# A minibinder against ribonuclease P protein component 2

The starting design is a 72-residue minibinder that lays two helices and their connecting loop against ribonuclease P protein component 2, from an unclassified Candidatus Bathyarchaeota archaeon. Every structure and binding effect described here comes from computation rather than a laboratory test.

Target sequence: MRRRYIAVKIELEDGELGKHGKVSKGEVWGAVWRSLLQLYGEYGASQADLSLIEHNPDENYAIFRCAHRALETVRAAISAVTKLGGRRAAFHIIYVSGTLKTLRKRMRDR

Starting binder: MAEFSEKFLRVLKRTIENFARSERRLKEAEENGEDMESEREGNRRGFEKLYEAFGEKTDDEELKELFEKALQ

On the binder's first helix, Glu17 and Arg21 form salt bridges with target Arg88 and Glu11, while Asn18 and Ser22 hydrogen-bond to the target's Val81 backbone and His92. Glu34 in the loop reaches target Tyr95 and Arg110. On the second helix, Arg45 pairs with target Glu72, and Leu50 and Phe54 rest on target Leu39.

Each variant is built from, and compared with, the parent sequence, meaning the best design so far.

## p.Leu50Gln and p.Phe54Gly

The predicted verdict on p.Leu50Gln with p.Phe54Gly is destabilizing for binding. Both original side chains cover target Leu39. Gln50 instead hydrogen-bonds to the target's Ala80 backbone, and Gly54 makes no lasting contact. Uncovering a hydrophobic patch probably costs more than the new bond returns.

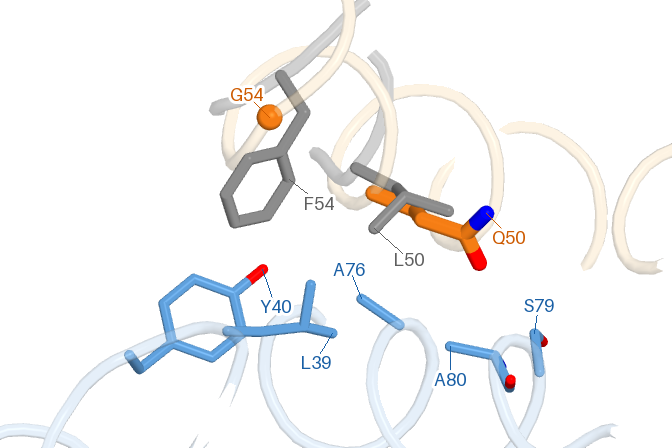
Swaps p.Leu50Gln and p.Phe54Gly near target Leu39 and Ala80, with old side chains gray, new ones orange and target residues blue. Dashes in these pictures mark polar contacts in a single prediction; the text counts only contacts that most of the models share.

## p.Thr15Met and p.Asn43Lys

Once p.Thr15Met and p.Asn43Lys are introduced, binding is expected to fall sharply. Thr15 originally sits against target Ala80, and Asn43 grazes target Arg75 and Ser79. The variant has no reliable pose; methionine may crowd the interface, or lysine may repel Arg75.

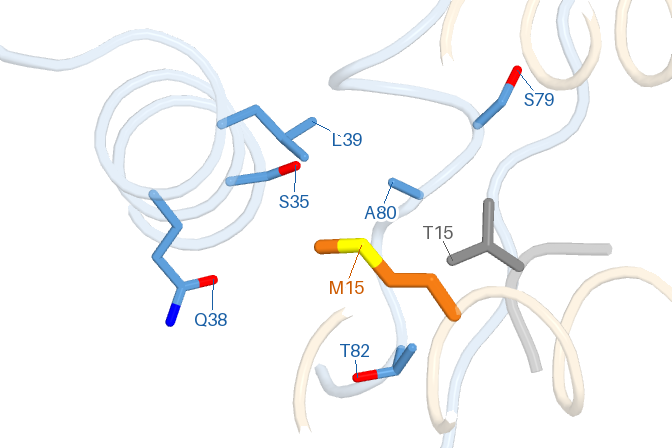
Swap p.Thr15Met near target Leu39, Ala80 and Thr82.

## p.Val11Phe and p.Thr15Gly

With p.Val11Phe and p.Thr15Gly in place, predicted binding is much weaker. Both positions face target Ala80 in the parent, Val11 only lightly. No dependable pose emerges, though glycine removes a packing side chain and could loosen the first helix.

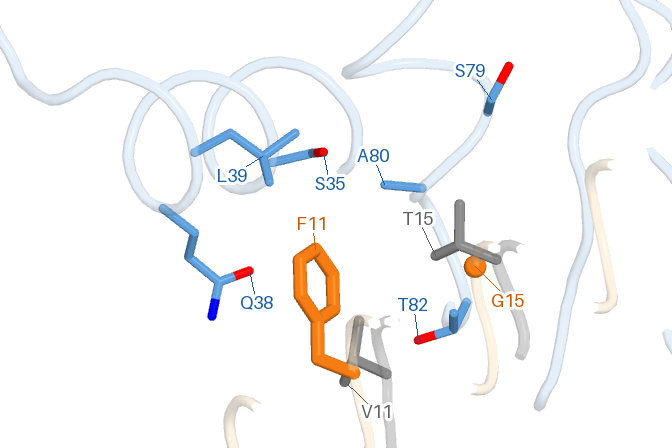
Swaps p.Val11Phe and p.Thr15Gly near target Ala80 and Thr82.

## p.Arg14Phe and p.Lys49Glu

Pairing p.Arg14Phe with p.Lys49Glu is modelled as strongly destabilizing for binding. Arg14 lies against target Thr82 and Arg88 despite the nearby positive charge, and Lys49 against target Glu72 and Thr73. The variant's placement is uncertain, but a glutamate beside Glu72 would invite repulsion.

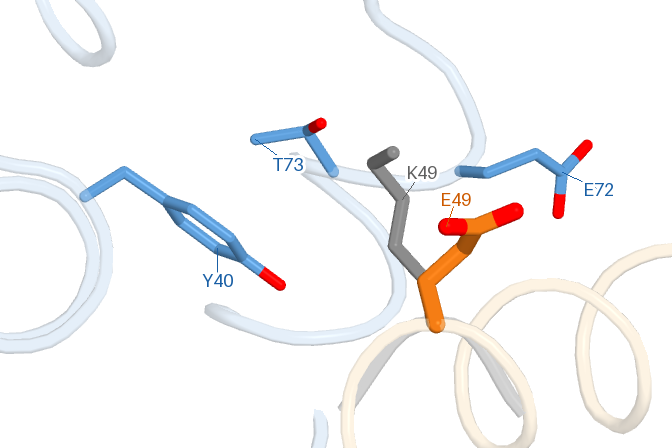
Swap p.Lys49Glu, laid onto the parent's pose, near target Glu72 and Thr73.

## p.Ser22His and p.Phe54Tyr

Given p.Ser22His and p.Phe54Tyr, binding is expected to decrease. The binder docks differently: position 22 trades target His92 for Glu72, and position 54 leaves target Leu39 to hydrogen-bond with the Thr82 and Ala89 backbones. So broad a rearrangement says little about either swap in the original pose.

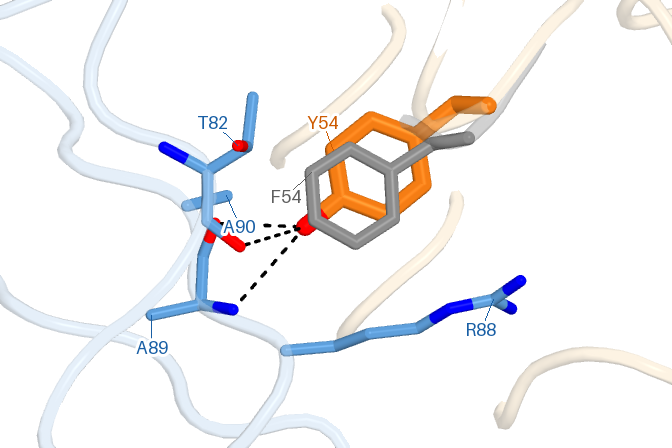
Swap p.Phe54Tyr near target Thr82, Arg88 and Ala89, with the old binder laid onto the new pose.

## p.Gly42Glu and p.Gly46Tyr

With p.Gly42Glu and p.Gly46Tyr, computed binding is far weaker, and no credible pose remains. Both glycines skim the target helix carrying Glu72 and Arg75. Having no side chain may be what lets the helices approach closely.

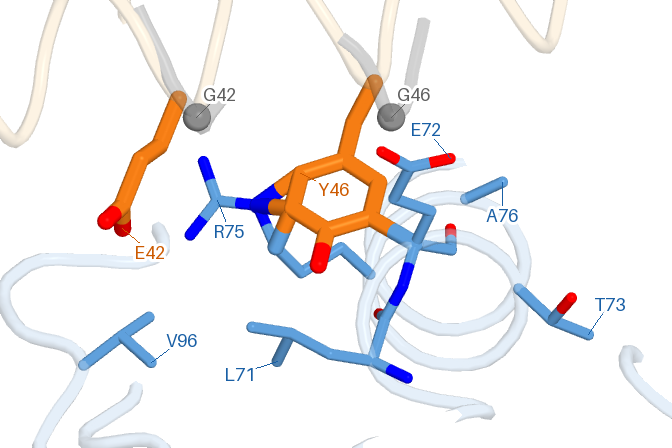
Swaps p.Gly42Glu and p.Gly46Tyr near target Glu72, Arg75 and Ala76.

## p.Gly42Ser and p.Asn43Gln

The prediction for p.Gly42Ser with p.Asn43Gln is a large loss of binding. Both original residues only brush target Arg75, yet these modest enlargements leave no trustworthy pose. Space may be tight here, although the contacts do not explain so large an effect.

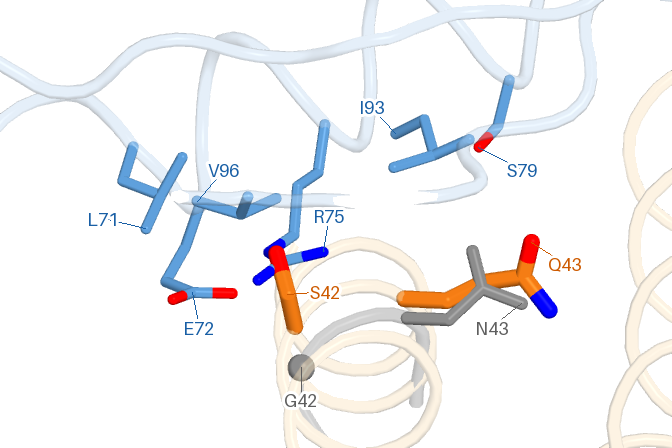
Swaps p.Gly42Ser and p.Asn43Gln, laid onto the parent's pose, near target Glu72, Arg75 and Ser79.

## p.Glu34Gly and p.Leu50Phe

Once p.Glu34Gly and p.Leu50Phe are made, binding is expected to drop steeply, with no reliable pose. Glycine cannot keep the loop's hydrogen bond to target Tyr95 or its salt bridge to Arg110. Phenylalanine may also fit less well than leucine between target Leu39 and Ala76.

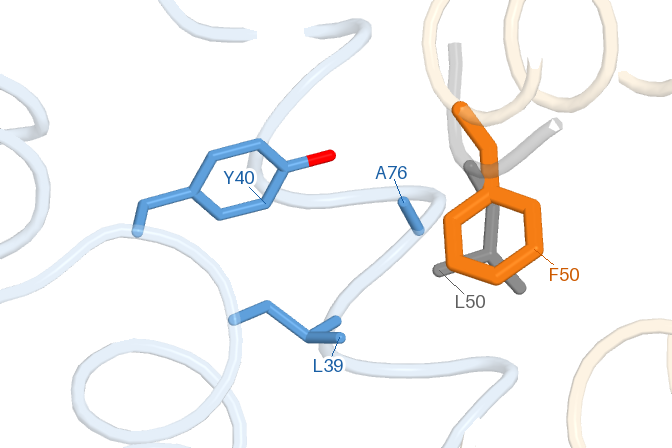
Swap p.Leu50Phe near target Leu39, Tyr40 and Ala76.

## p.Leu26Trp and p.Lys49Met

With p.Leu26Trp and p.Lys49Met in place, modelled binding is much weaker and the pose is unresolved. Leu26 scarcely reaches target Ile93, and tryptophan demands much more room. Methionine retains roughly lysine's reach but lacks the charge that complements target Glu72. Either could be responsible.

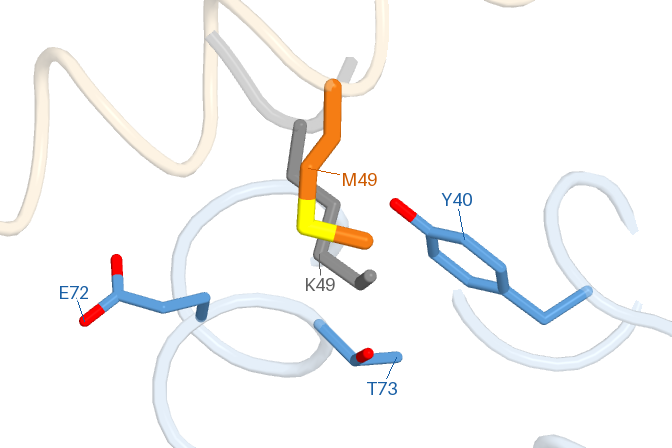
Swap p.Lys49Met near target Tyr40, Glu72 and Thr73.

## p.Arg21Glu and p.Phe54Arg

Together, p.Arg21Glu and p.Phe54Arg are predicted to be strongly destabilizing for binding. The first replaces the salt-bridge partner of target Glu11 with a like charge; the second puts a charge where a ring covered target Leu39. Both are plausible mismatches, and no convincing pose is found.

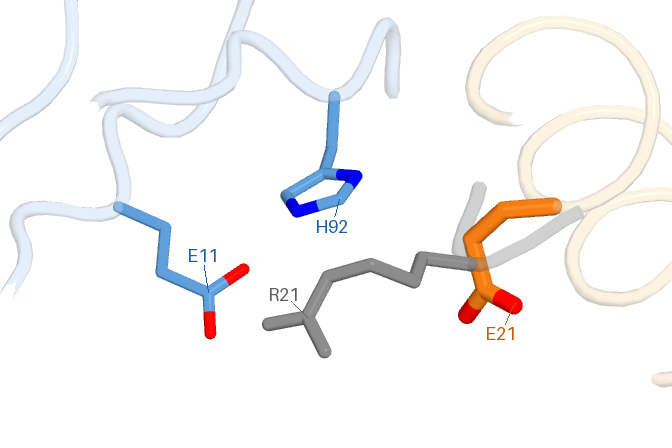
Swap p.Arg21Glu near target Glu11 and His92.

## p.Met36Arg and p.Leu50Lys

After p.Met36Arg and p.Leu50Lys, binding is expected to stay about level. The pose changes, however. Position 36 leaves target Tyr95 and merely grazes Arg69 and Glu72, while position 50 leaves target Leu39 to hydrogen-bond with the Ser79 and Val81 backbones. This does not show that the original site accepts lysine, and the starting design remains the parent.

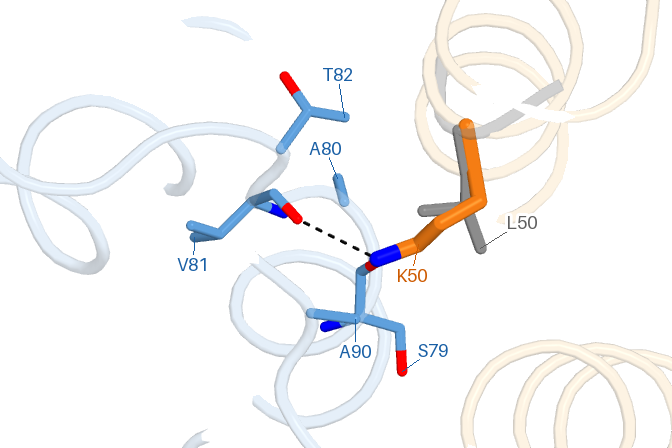
Swap p.Leu50Lys near target Ser79 and Val81, with the old binder laid onto the new pose.

## p.Gly46Thr and p.Leu50Phe

With p.Gly46Thr and p.Leu50Phe, predicted binding is weaker. Thr46 adds hydrogen bonds to target Glu72 and Arg75, and Phe50 keeps target Leu39 but loses Ala76. Elsewhere, the binder loses its salt bridge to target Arg88 and hydrogen bond to His92, suggesting that added bulk on one helix unsettles the other.

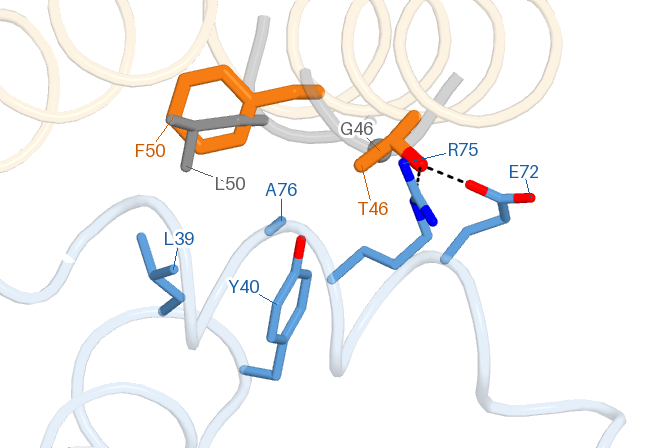
Swaps p.Gly46Thr and p.Leu50Phe near target Leu39, Glu72, Arg75 and Ala76.

## p.Val11Tyr and p.Arg25Tyr

The predicted verdict on p.Val11Tyr with p.Arg25Tyr is stabilizing for binding. Where valine hardly touched, Tyr11 hydrogen-bonds to the target's Ala80 backbone and rests on Thr82. Arg25 lay against target His92 alone; Tyr25 also covers Lys9 and Ile94 and hydrogen-bonds to Arg110. Binder Arg21 gains a salt bridge to target Glu13.

A ring tipped with a hydroxyl seems to suit both partly polar sites, though the two contributions cannot be separated. This variant becomes the parent sequence.

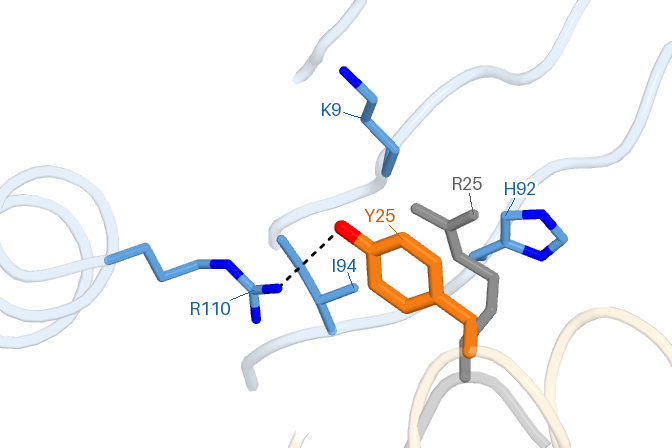
Swap p.Arg25Tyr near target Lys9, His92, Ile94 and Arg110.

## p.Arg21Tyr and p.Gly46Trp

Once p.Arg21Tyr and p.Gly46Trp are added, binding is expected to decrease greatly. Tyr21 hydrogen-bonds to target Glu11 but gives up the salt bridges to Glu11 and Glu13. Trp46 lies on target Arg75, Ala76 and Ser79, while binder Arg45 and Lys49 stop packing against target Glu72, as though the ring props the helices apart.

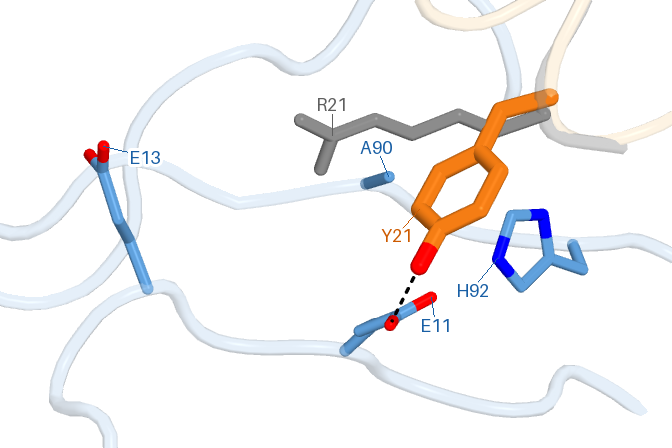
Swap p.Arg21Tyr near target Glu11, Glu13 and His92.

## p.Arg45Met and p.Lys49Glu

With p.Arg45Met and p.Lys49Glu in place, computed binding is far weaker, without a dependable pose. The swaps remove both positive charges beside target Glu72, including its salt-bridge partner, and add a negative one. That likely outweighs any relief of repulsion between binder Arg45 and target Arg75.

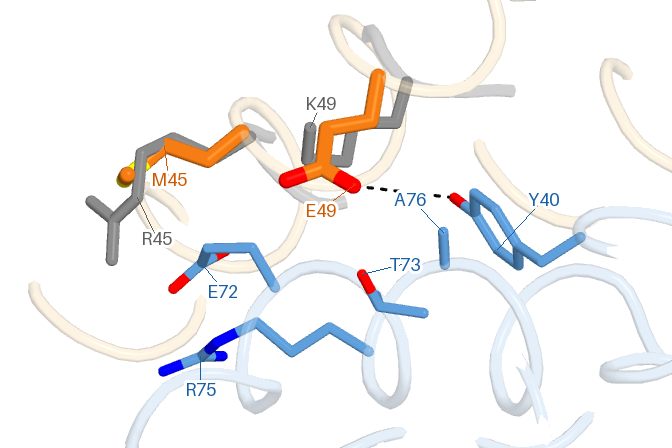
Swaps p.Arg45Met and p.Lys49Glu near target Glu72 and Arg75.

## p.Asn43Leu and p.Gly46Arg

Combining p.Asn43Leu with p.Gly46Arg is modelled as severely destabilizing for binding. Leu43, like asparagine, makes little contact. Arg46 hydrogen-bonds to target Ser79 but brings bulk and positive charge against Arg75. Binder Glu39 also loses its salt bridge to target Arg106. Crowding and repulsion may both contribute.

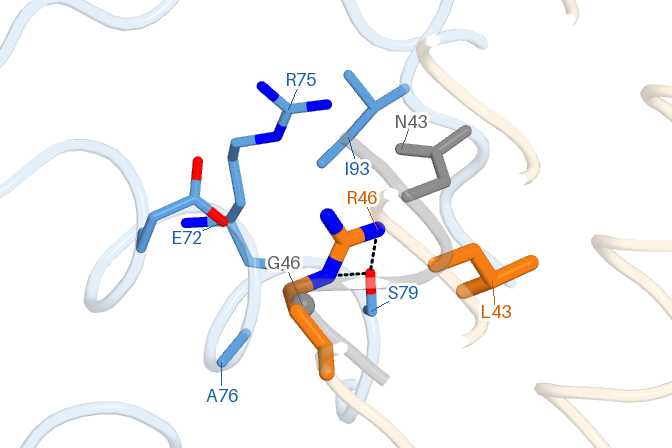
Swaps p.Asn43Leu and p.Gly46Arg near target Arg75, Ala76 and Ser79.

## p.Tyr25Asn and p.Asn43Phe

Given p.Tyr25Asn and p.Asn43Phe, binding is expected to fall markedly. Neither new side chain holds on to the target, and the pose shifts, costing Arg21 its salt bridge to target Glu13. Asparagine is probably too short to replace tyrosine across target Lys9, His92 and Ile94.

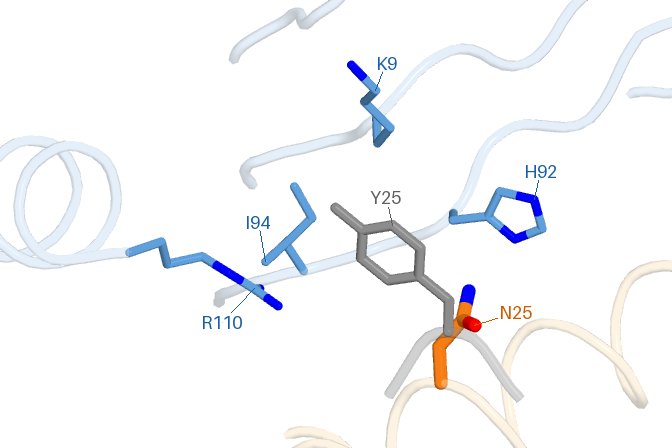
Swap p.Tyr25Asn near target Lys9, His92, Ile94 and Arg110.

## p.Ser22His and p.Glu39Gln

With p.Ser22His and p.Glu39Gln in place, predicted binding is stronger. His22 gives up serine's hydrogen bond to target His92 but packs against both His92 and Ser79. Gln39 exchanges a salt bridge to target Arg106 for contact with Ile93 and Ile94, hydrogen-bonding to the latter's backbone. A neutral amide plausibly suits this hydrophobic strand better than a carboxylate.

Binder Tyr11 gains a hydrogen bond to target Gln38, while Thr15 loses its packing on target Ala80. Since p.Ser22His fared worse alongside p.Phe54Tyr, its value may depend on context. Both swaps enter the parent sequence.

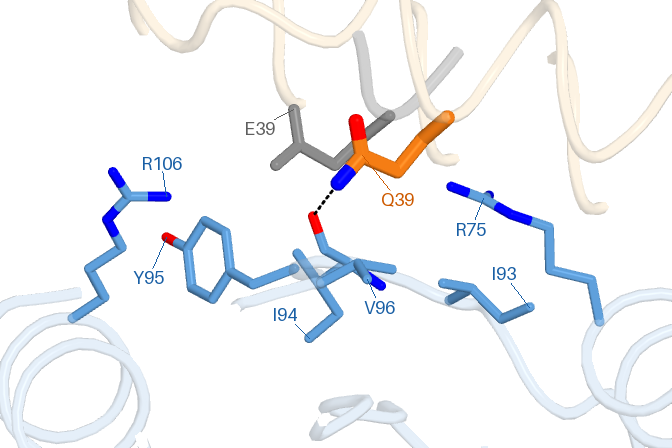
Swap p.Glu39Gln near target Ile93, Ile94 and Arg106.

## p.Asn18Ala and p.Arg21Ile

The prediction for p.Asn18Ala with p.Arg21Ile is a large loss of binding, with no credible pose. Asn18 hydrogen-bonds to target Arg88 and the Val81 and Ala89 backbones, and Arg21 bridges target Glu11 and Glu13. Nonpolar replacements can do neither, probably leaving these groups without partners.

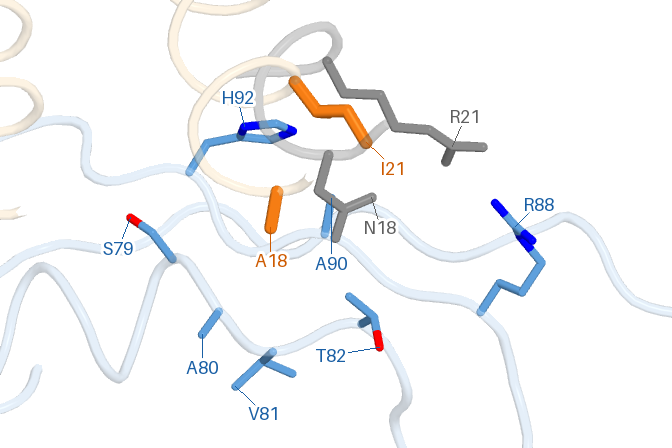
Swaps p.Asn18Ala and p.Arg21Ile near target Val81, Arg88 and His92.

## What the target wants from a binder

The best design carries p.Val11Tyr, p.Ser22His, p.Arg25Tyr and p.Glu39Gln. It is predicted to bind far better than the starting design, with a confidently modelled interface.

Final binder: MAEFSEKFLRYLKRTIENFARHERYLKEAEENGEDMESQREGNRRGFEKLYEAFGEKTDDEELKELFEKALQ

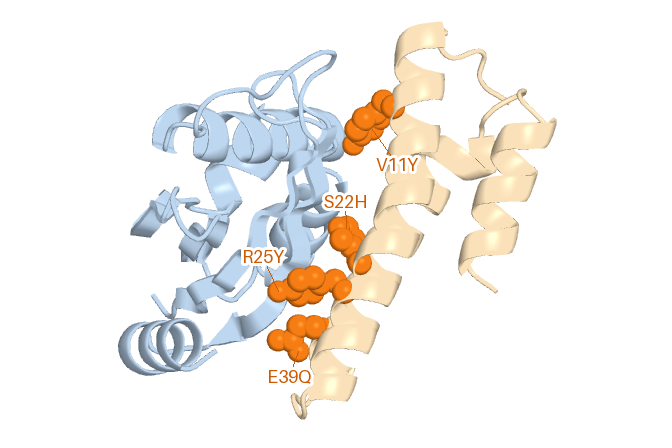
The whole final complex, with the target pale blue, the binder pale orange and side chains that differ from the start as orange spheres.

Because swaps came in pairs, preferences at single positions are inferences. On the first helix, the predictions favor tyrosines at 11 and 25, which combine packing with hydrogen bonding, and accommodate histidine at 22 against target His92. Between the tyrosines they favor a polar core: Asn18 for the target's backbone, Arg21 for target Glu11 and Glu13, and Arg14 and Glu17 against target Arg88.

Beyond that helix, they favor Glu34 toward target Tyr95 and Arg110, a neutral amide at 39 along target Ile94, positive side chains at 45 and 49 near target Glu72, and hydrophobic Leu50 and Phe54 over target Leu39.

They disfavor enlarging Gly42 or Gly46, replacing Asn43, putting acids opposite the target's glutamates, and stripping polar groups from positions 18 and 21. Even residues that hardly touch the target may matter, by leaving room for both helices to sit against it.